The target is a bacterial protein containing the central domain of the DNA polymerase III beta sliding clamp. Its binding site is a largely helical surface, with a hydrophobic patch bordered by charged side chains and loops.

Target sequence: MYEIKKAESGEKDFGKALFVCKAILADSIRPFTRVVHVEHIKSGSRLVCTDGHRLHVAEIALKIESGDYEPVVTKGSIILRGPVDGAAFPNWKRIVPQTATEKGIVSLGGSDLGKNEHTCEKMSLAFFSIMGKTGEPVNLRFLDDLPKQDLKVFVQEKRHRALLFRPAGEDEGIYAVIMPIAA

Starting nanobody: QVQLVESGGGLVQAGGSLRLSCAASGRTSGVSAMGWFRQAPGKERESVAAIALKSSITHYADSVKGRFTISRDNSKNTVYLQMNSLKPEDTAVYYCAAFEFDPSRGRITYIYWGQGTQVTVSS

Modelled complex:
Amino acid sequence: MYEIKKAESGEKDFGKALFVCKAILADSIRPFTRVVHVEHIKSGSRLVCTDGHRLHVAEIALKIESGDYEPVVTKGSIILRGPVDGAAFPNWKRIVPQTATEKGIVSLGGSDLGKNEHTCEKMSLAFFSIMGKTGEPVNLRFLDDLPKQDLKVFVQEKRHRALLFRPAGEDEGIYAVIMPIAA
Amino acid sequence: QVQLVESGGGLVQAGGSLRLSCAASGRTSGVSAMGWFRQAPGKERESVAAIALKSSITHYADSVKGRFTISRDNSKNTVYLQMNSLKPEDTAVYYCAAFEFDPSRGRITYIYWGQGTQVTVSS
């Protein structure tokens, strides 16, 4: 069992882990959608979640033994229980586009996130911007789960037209892949 | 259901101006934003400009910033695209779009499209 504390996680481990956990589909019958997949790396750990439609990845400083973990998200911490067996987590690296064309920057964030009367409008304009830059419609809930900052958007050139989102500024070891809405 | 009626397209010389209008009717209460896309022959459809209907926040494609202005009529579900300093590269069919958003589902439920209006900029 590992704990990622908001108060003790370096500058960003808690925020990164929280971003990854937003891709969990907790009430699914598919066990891989309910776990955090952890890979040990030299710099700490890589956390991965997917619900089969989007994929969230982050690298954190805390060293965690590789495996699949059942997360408990609280206000002040994220608890990883396990490792557990039988999640059958997919080969997620195959989902990440190896060749993708940068289409520009989308601004999702700011201190204005607490102004709910305009949340629908902000997400509609983000959708407009992404659809205009990429030609691909995306689920607005998946957009709402992205980091609230400037993000580079990439489009997979061939196969499924997957969208890759990365920070536009400092590389924080985070990214997301979103499958577009089928027409 | 939302119906979009576009007007204002036509032929204009480079450096000229046009104003496009798009009137939305029907069940417009769920429409959170409206905007314009364009498609030139042999090219992909691209975004031009959009406006949020409550807050009036706008978004512009880089290629039209400073030349095009999107606005709306508060008393009608009508948006306008003022196109100034037109270039031959602006020649395209311009489509109005309306984005229906369902906050309970957290997603766009439908995109309504106009029929398109031709804009031709001659050199």
């Amino acid at each position: 069992m590992y704990e990622i504390k908001k108060a003790e996680s370096g500058e960003k481990d808690f925020g990164k882990a929280l971003f990854v956990c937003k891709a969990i589909l907790a009430d699914s019958i598919r066990p891989f959608t309910r776990v955090v997949h952890v890979e040990h790396i030299k710099s700490g750990s890589r956390l991965v979640c997917t619900d089969g439609h989007r994929l969230h990845v982050a690298e954190i400083a805390l060293k965690i033994e590789s495996g699949d973990y059942e997360p408990v998200v609280t206000k002040g911490s994220i608890i990883l229980r396990g490792p557990v067996d039988g999640a059958a987590f997919p080969n997620w690296k195959r989902i990440v586009p190896q060749t993708a064309t940068e289409k520009g920057i989308v601004s999702l964030g700011g201190s204005d996130l607490g102004k709910n009367e305009h949340t629908c409008e902000k997400m509609s304009l983000a959708f407009f911007s992404i659809m205009g830059k990429t030609g691909e419609p995306v689920n607005l809930r998946f957009l709402d789960d992205l980091p609230k900052q400037d993000l580079k958007v990439f489009v997979q050139e061939k196969r499924h037209r997957a969208l890759l989102f990365r920070p536009a500024g400092e590389d924080e070891g985070i990214y997301a892949v979103i499958m577009p809405i089928a027409a | 259901q939302v119906q979009l009626v576009e007007s204002g397209g036509g032929l204009v010389q480079a450096g000229g101006s046009l104003r496009l209008s798009c009137a939305a009717s029907g069940r417009t209460s769920g429409v959170s934003a409206m905007g314009w896309f364009r498609q030139a022959p042999g090219k992909e459809r691209e975004s031009v400009a959009a406006i949020a209907l409550k807050s009036s926040i706008t978004h512009y494609a880089d290629s039209v910033k400073g030349r095009f202005t999107i606005s709306r009529d508060n008393s009608k579900n009508t948006v306008y695209l003022q196109m100034n300093s037109l270039k031959p590269e602006d020649t395209a069919v311009y489509y109005c779009a309306a984005f229906e958003f369902d906050p309970s589902r957290g997603r766009i439920t439908y995109i309504y499209w106009g029929q398109g209006t031709q804009v031709t900029v001659s050199s």

Residues are numbered sequentially along each chain, not by an antibody scheme. All structures and binding outcomes here are computed rather than measured.

At the start, the binder's CDR2 loop gathers around target E121, while CDR3 and framework side chains cover target F127, F128 and M131. Each mutant is made from, and compared with, the best design so far, called the parent.

## Mutant 1

What S55Y+S104E does is reduce predicted binding. In the parent, binder S55 hydrogen-bonds to target E121 and rests against H118, while binder S104 only grazes target R141. The mutant cannot be placed reliably on the target. Tyrosine may fit poorly where serine makes a close polar contact, but the swaps are not tested apart.

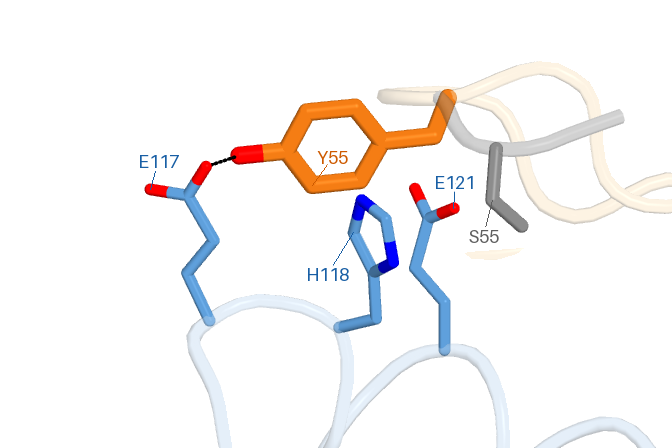
S55Y near target E117, H118 and E121, with the old side chain gray, the new one orange and target residues blue. Each close-up shows one of several predicted models, with close polar atoms joined by dashes; the text goes by what most predictions agree on, which may be fewer bonds.

## Mutant 2

K54R+P103K+T109Q behaves as an improved binder in the prediction. Binder R54 keeps the backbone hydrogen bond to target E121 and adds a salt bridge to E117. Binder Q109, longer than the unengaged threonine, hydrogen-bonds to the backbone of target V138 and L140. Binder K103 merely brushes target L113, so the other swaps are the likelier contributors. This mutant becomes the parent.

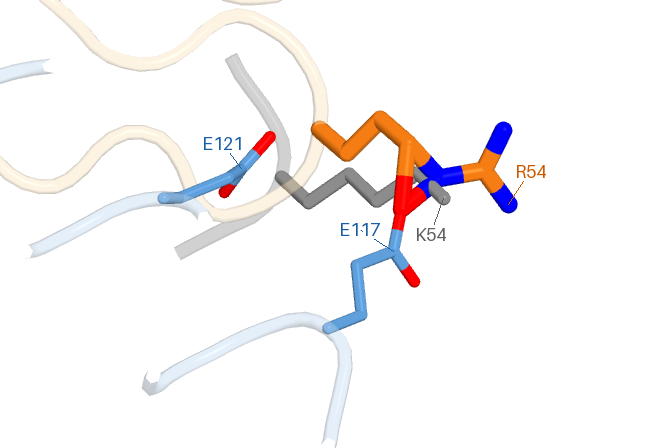
K54R beside target E117 and E121.

## Mutant 3

With A33M+S55I+F99L, the binder's modelled hold loosens sharply, and no dependable complex emerges. In the parent, binder A33 and F99 both meet target F128. Methionine may crowd that ring, and isoleucine lacks the hydroxyl that binder S55 offers target E121. The effect of F99L cannot be separated from these.

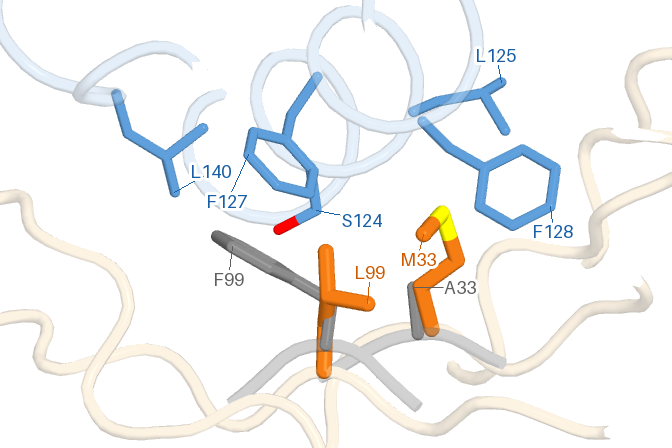
F99L and A33M among target S124, F127, F128 and L140.

## Mutant 4

Carrying I57L+F99G, the nanobody is predicted to bind far less readily. Binder F99 lies against target S124, F127, F128 and L140, and binder I57 against target K122 and L125. The mutant's placement is uncertain, but glycine would plausibly leave a cavity in the hydrophobic center.

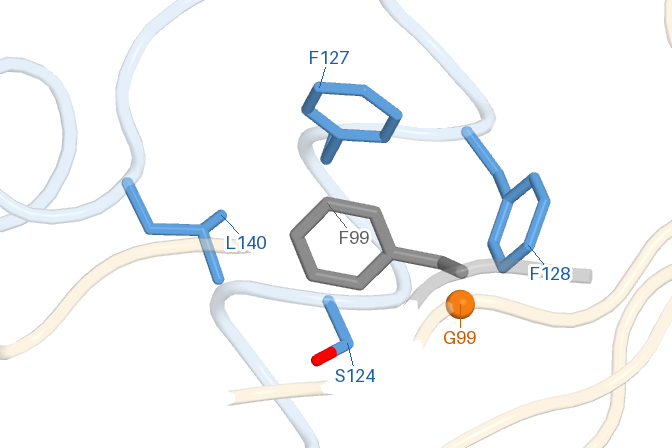
F99G facing target S124, F127, F128 and L140.

## Mutant 5

The computed affinity of A50V+L53F comes out far behind the parent's. Binder A50 sits against target F128, whereas binder L53 only skims target E121. Both swaps add bulk, so crowding is a reasonable guess, though there is no trustworthy structure to confirm it.

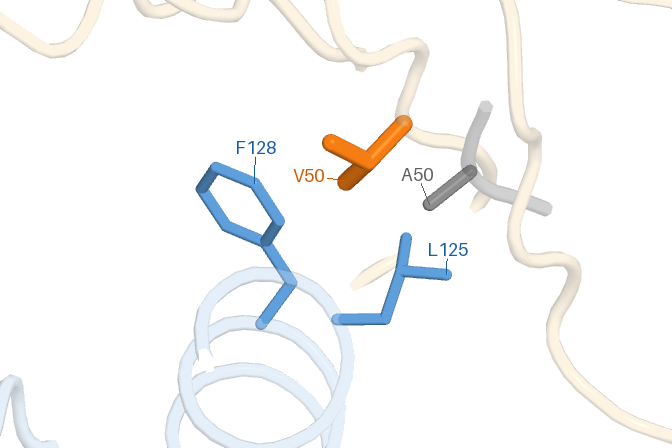
A50V next to target L125 and F128.

## Mutant 6

The effect of M34T+I51K+L53F+F101Y is to cut predicted binding severely, leaving the binding mode unresolved. Binder F101 contacts target L113, C120 and L140, a nonpolar setting that may not suit an added hydroxyl. Binder M34, I51 and L53 have little target contact. The first two usually face a nanobody's core, so polar replacements could disturb the fold.

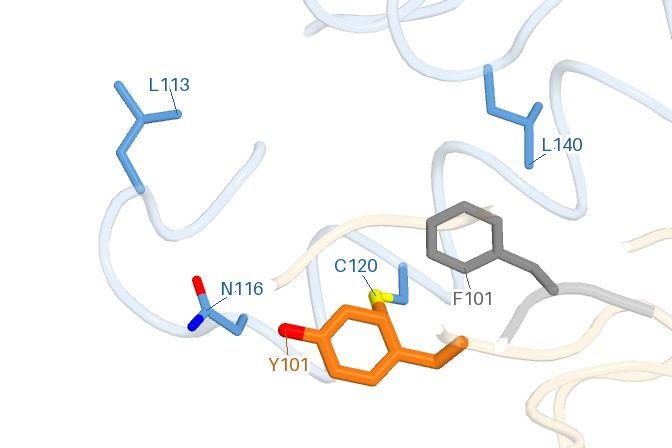
F101Y near target L113, C120 and L140.

## Mutant 7

S32L+I51N+L53V+R54T is modelled as a compromised binder. Binder L32 touches target C120 but gives up serine's hydrogen bond to S124. Binder T54 hydrogen-bonds to target E121 but cannot keep the E117 salt bridge, and binder S55 loses its backbone bond to E121. Binder positions 51 and 53 stay marginal to the interface, so the lost polar contacts offer the simplest explanation.

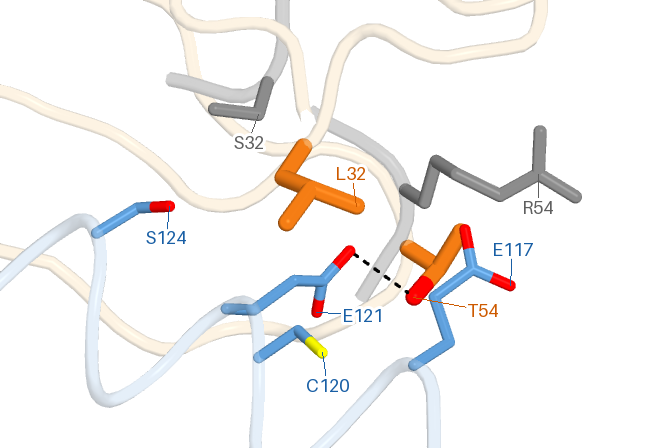
R54T and S32L with target E117, C120, E121 and S124.

## Mutant 8

With A33S+A50P+I57D+I111T, the predicted grip slackens greatly, and the nanobody finds no well-defined position. Every swap alters a nonpolar contact: binder A33 and A50 with target F128, binder I57 with target L125, and binder I111 with target F127 and M131. Added polarity may weaken this cover, and proline may distort its strand.

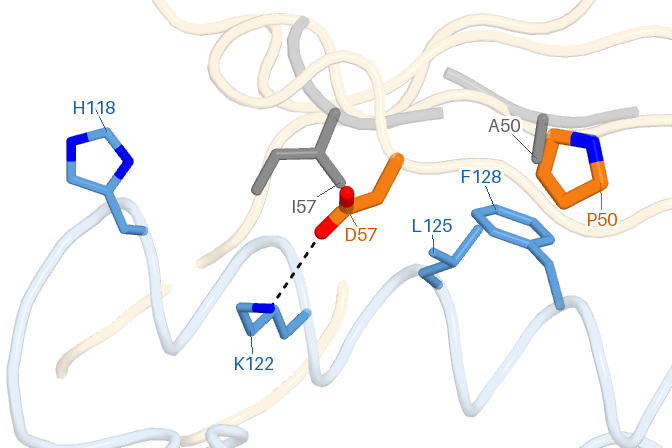
I57D and A50P near target K122, L125 and F128.

## Mutant 9

Given I57E+R107F, the nanobody is expected to bind more readily. Binder E57 retains contact with target L125 and turns a simple contact with K122 into a salt bridge. Binder R107 sat close to the like-charged target R141, whereas F107 lies against both R141 and L113 without that repulsion. Better charge matching probably explains the gain, and both swaps pass into the new parent.

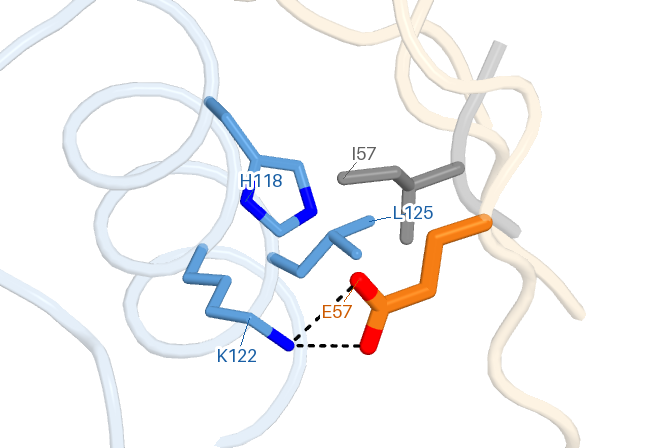
I57E beside target H118, K122 and L125.

## Mutant 10

In predicted affinity, A50V+A52I+R54N+E57Q falls far behind the parent. Neutral amides cannot preserve the salt bridges to target E117 and K122. Branched side chains also replace binder A50, against target F128, and binder A52, against target E121 and L125. Without a credible pose, lost charge and crowding both remain possible causes.

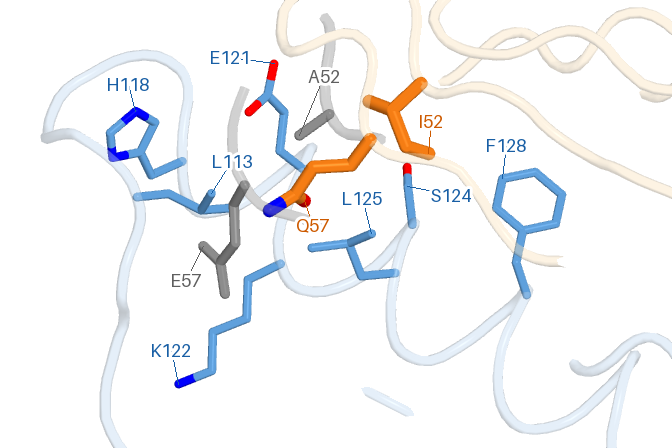
A52I and E57Q near target E121, K122 and L125.

## Mutant 11

What L53F+R54K+E57T does is lower computed binding steeply. Binder F53 keeps the backbone bond to target E121, and binder K54 reproduces arginine's contacts. Binder T57 still meets target L125 but loses the K122 salt bridge, while binder A97 leaves target F128. New contacts with target S129 and L113 also form, so the contacts do not fully explain so large a drop.

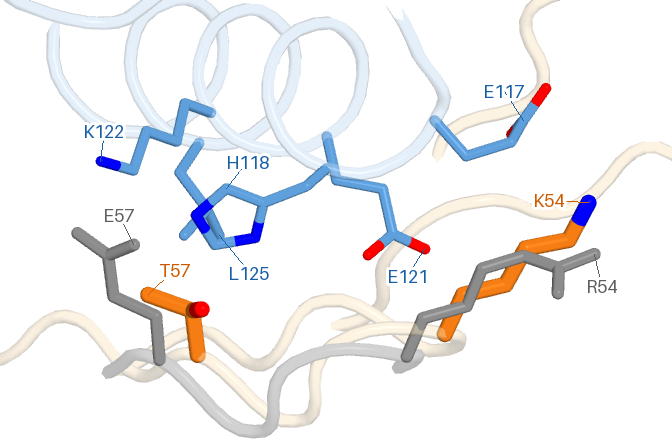
R54K and E57T with target E117, E121, K122 and L125.

## Mutant 12

L53S+S56G+F99L+F101V acts as a better binder in the calculation. Binder L99 reaches the same target residues as phenylalanine, so an aromatic ring appears unnecessary there. Binder V101 keeps only target C120, binder S53 retains the backbone bond to target E121, and binder G56 makes no lasting contact. Elsewhere, binder H59 gains target L125, and binder F107 trades target R141 for G114. No contact clearly accounts for the gain. All four swaps are carried forward as the parent.

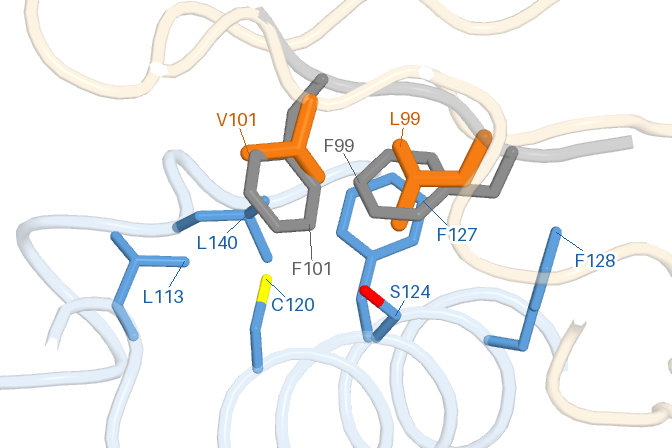
F99L and F101V among target C120, F127, F128 and L140.

## Mutant 13

With A33E+S55M, the computed hold becomes much looser, and no convincing arrangement is found. Glutamate at binder position 33 would put a charge against target F128, where alanine offered a methyl group. Methionine at binder position 55 removes the hydroxyl that suits target E121. Either could be costly.

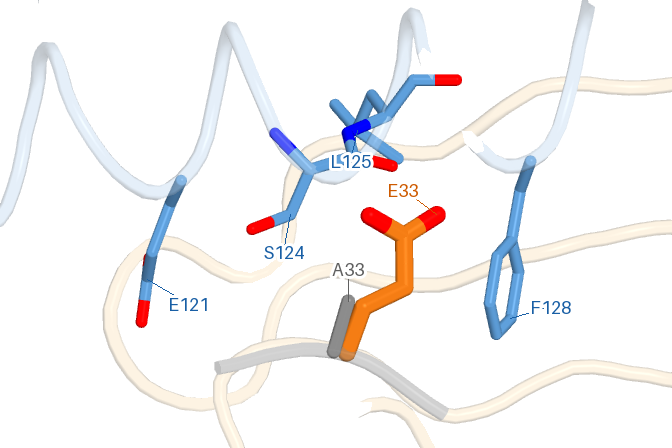
A33E near target S124, L125 and F128.

## Mutant 14

Bearing S32D+A33F+S55Y+L99W, the nanobody is predicted to bind much less readily. Binder D32 loses the hydrogen bond to target S124, and binder Y55 keeps only the backbone one to target E121. Binder F33 and W99 both reach target F128, but W99 lacks leucine's contacts with target S124 and L140. The salt bridge from binder E57 to target K122 also disappears, suggesting that the large rings shift the interface.

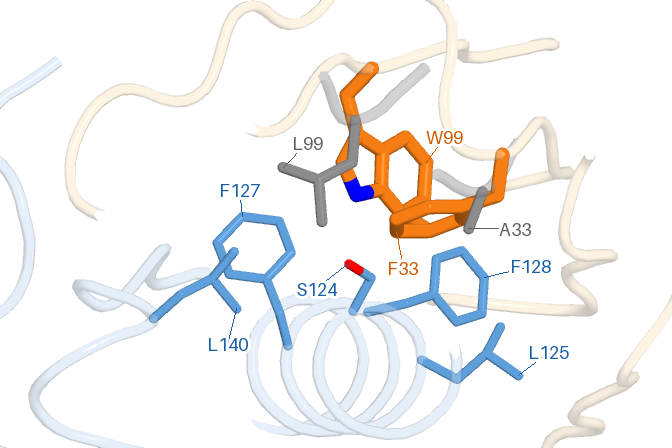
L99W and A33F with target S124, F127, F128 and L140.

## Mutant 15

The modelled affinity of S53L+E57L+K103R comes out about even with that of the parent, which is retained. Binder L53 preserves the backbone bond to target E121. Binder L57 touches target K122 without a salt bridge. Binder R103 keeps lysine's salt bridge to target E117, adding contact with N116 and a hydrogen bond to the L113 backbone. Gains and losses may cancel.

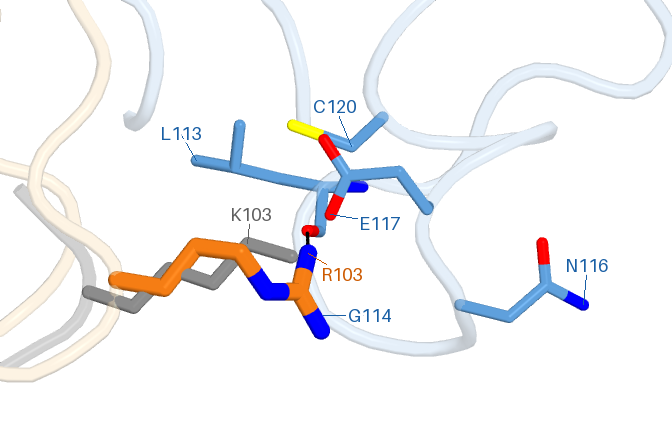
K103R beside target L113, N116 and E117.

## Mutant 16

The effect of S32Q+S55N+V101Y is to reduce predicted binding greatly. Binder Q32 loses the hydrogen bond to target S124, and binder N55 bonds to target H118 while keeping only the backbone link to E121. Binder Y101 reaches target L113 and L140, but binder F107 leaves L113, and salt bridges to target E117 and R161 vanish. The added nonpolar contact apparently fails to repay these losses.

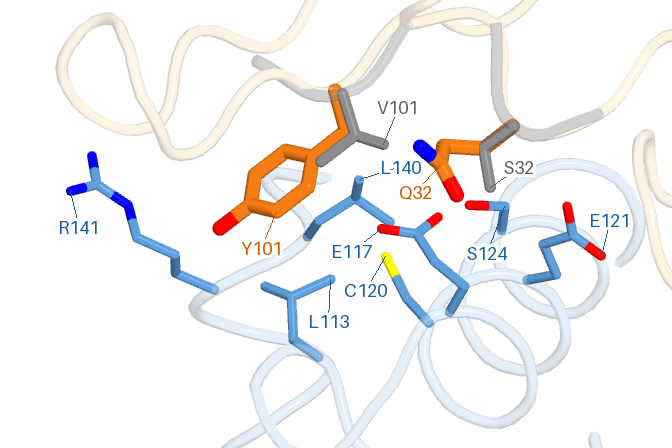
V101Y and S32Q near target L113, C120, S124 and L140.

## What the target favors

The best design is mutant 12, predicted to bind far better than the start. It carries L53S+K54R+S56G+I57E+F99L+F101V+P103K+R107F+T109Q.

Final sequence: QVQLVESGGGLVQAGGSLRLSCAASGRTSGVSAMGWFRQAPGKERESVAAIASRSGETHYADSVKGRFTISRDNSKNTVYLQMNSLKPEDTAVYYCAALEVDKSRGFIQYIYWGQGTQVTVSS

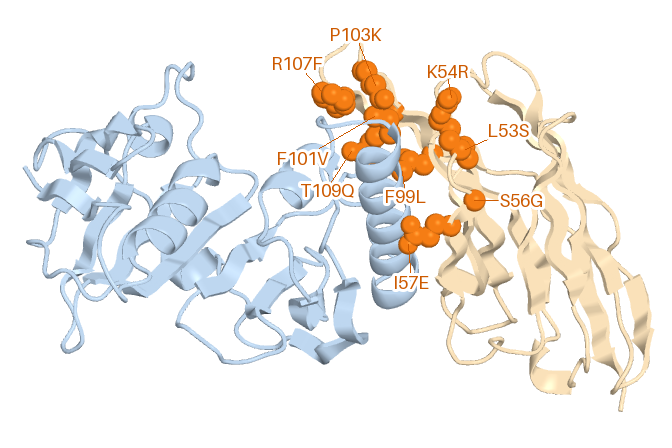
The final complex, with the target pale blue, the binder pale orange and side chains that differ from the start as orange spheres.

Because swaps always come in groups, preferences at single positions are inferences. The predictions favor a closely fitted hydrophobic center over target F127, F128 and M131. The binder supplies small alanines at 33, 50 and 97, leucine or phenylalanine at 99, and the larger F37, I111 and W113. Binder V101 and F107 extend this cover to target C120 and L113.

Around that center, they favor matched polar groups. Binder S32 and S55 hydrogen-bond to target S124 and E121, the CDR2 backbone also engages E121, and binder Q109 reaches the backbone of target V138 and L140. Positive side chains at binder 54 and 103 pair with target E117, while binder E44 and E57 pair with target R161 and K122, although the K122 bridge is dispensable in one mutant.

The predictions argue against replacing binder S32, A33, A50 or S55, since every mutant that does so falls behind. They likewise disfavor designs with glycine or tryptophan at 99, phenylalanine at 53, tyrosine at 101 or a polar residue at 51, and they suggest keeping positive charge away from target R141.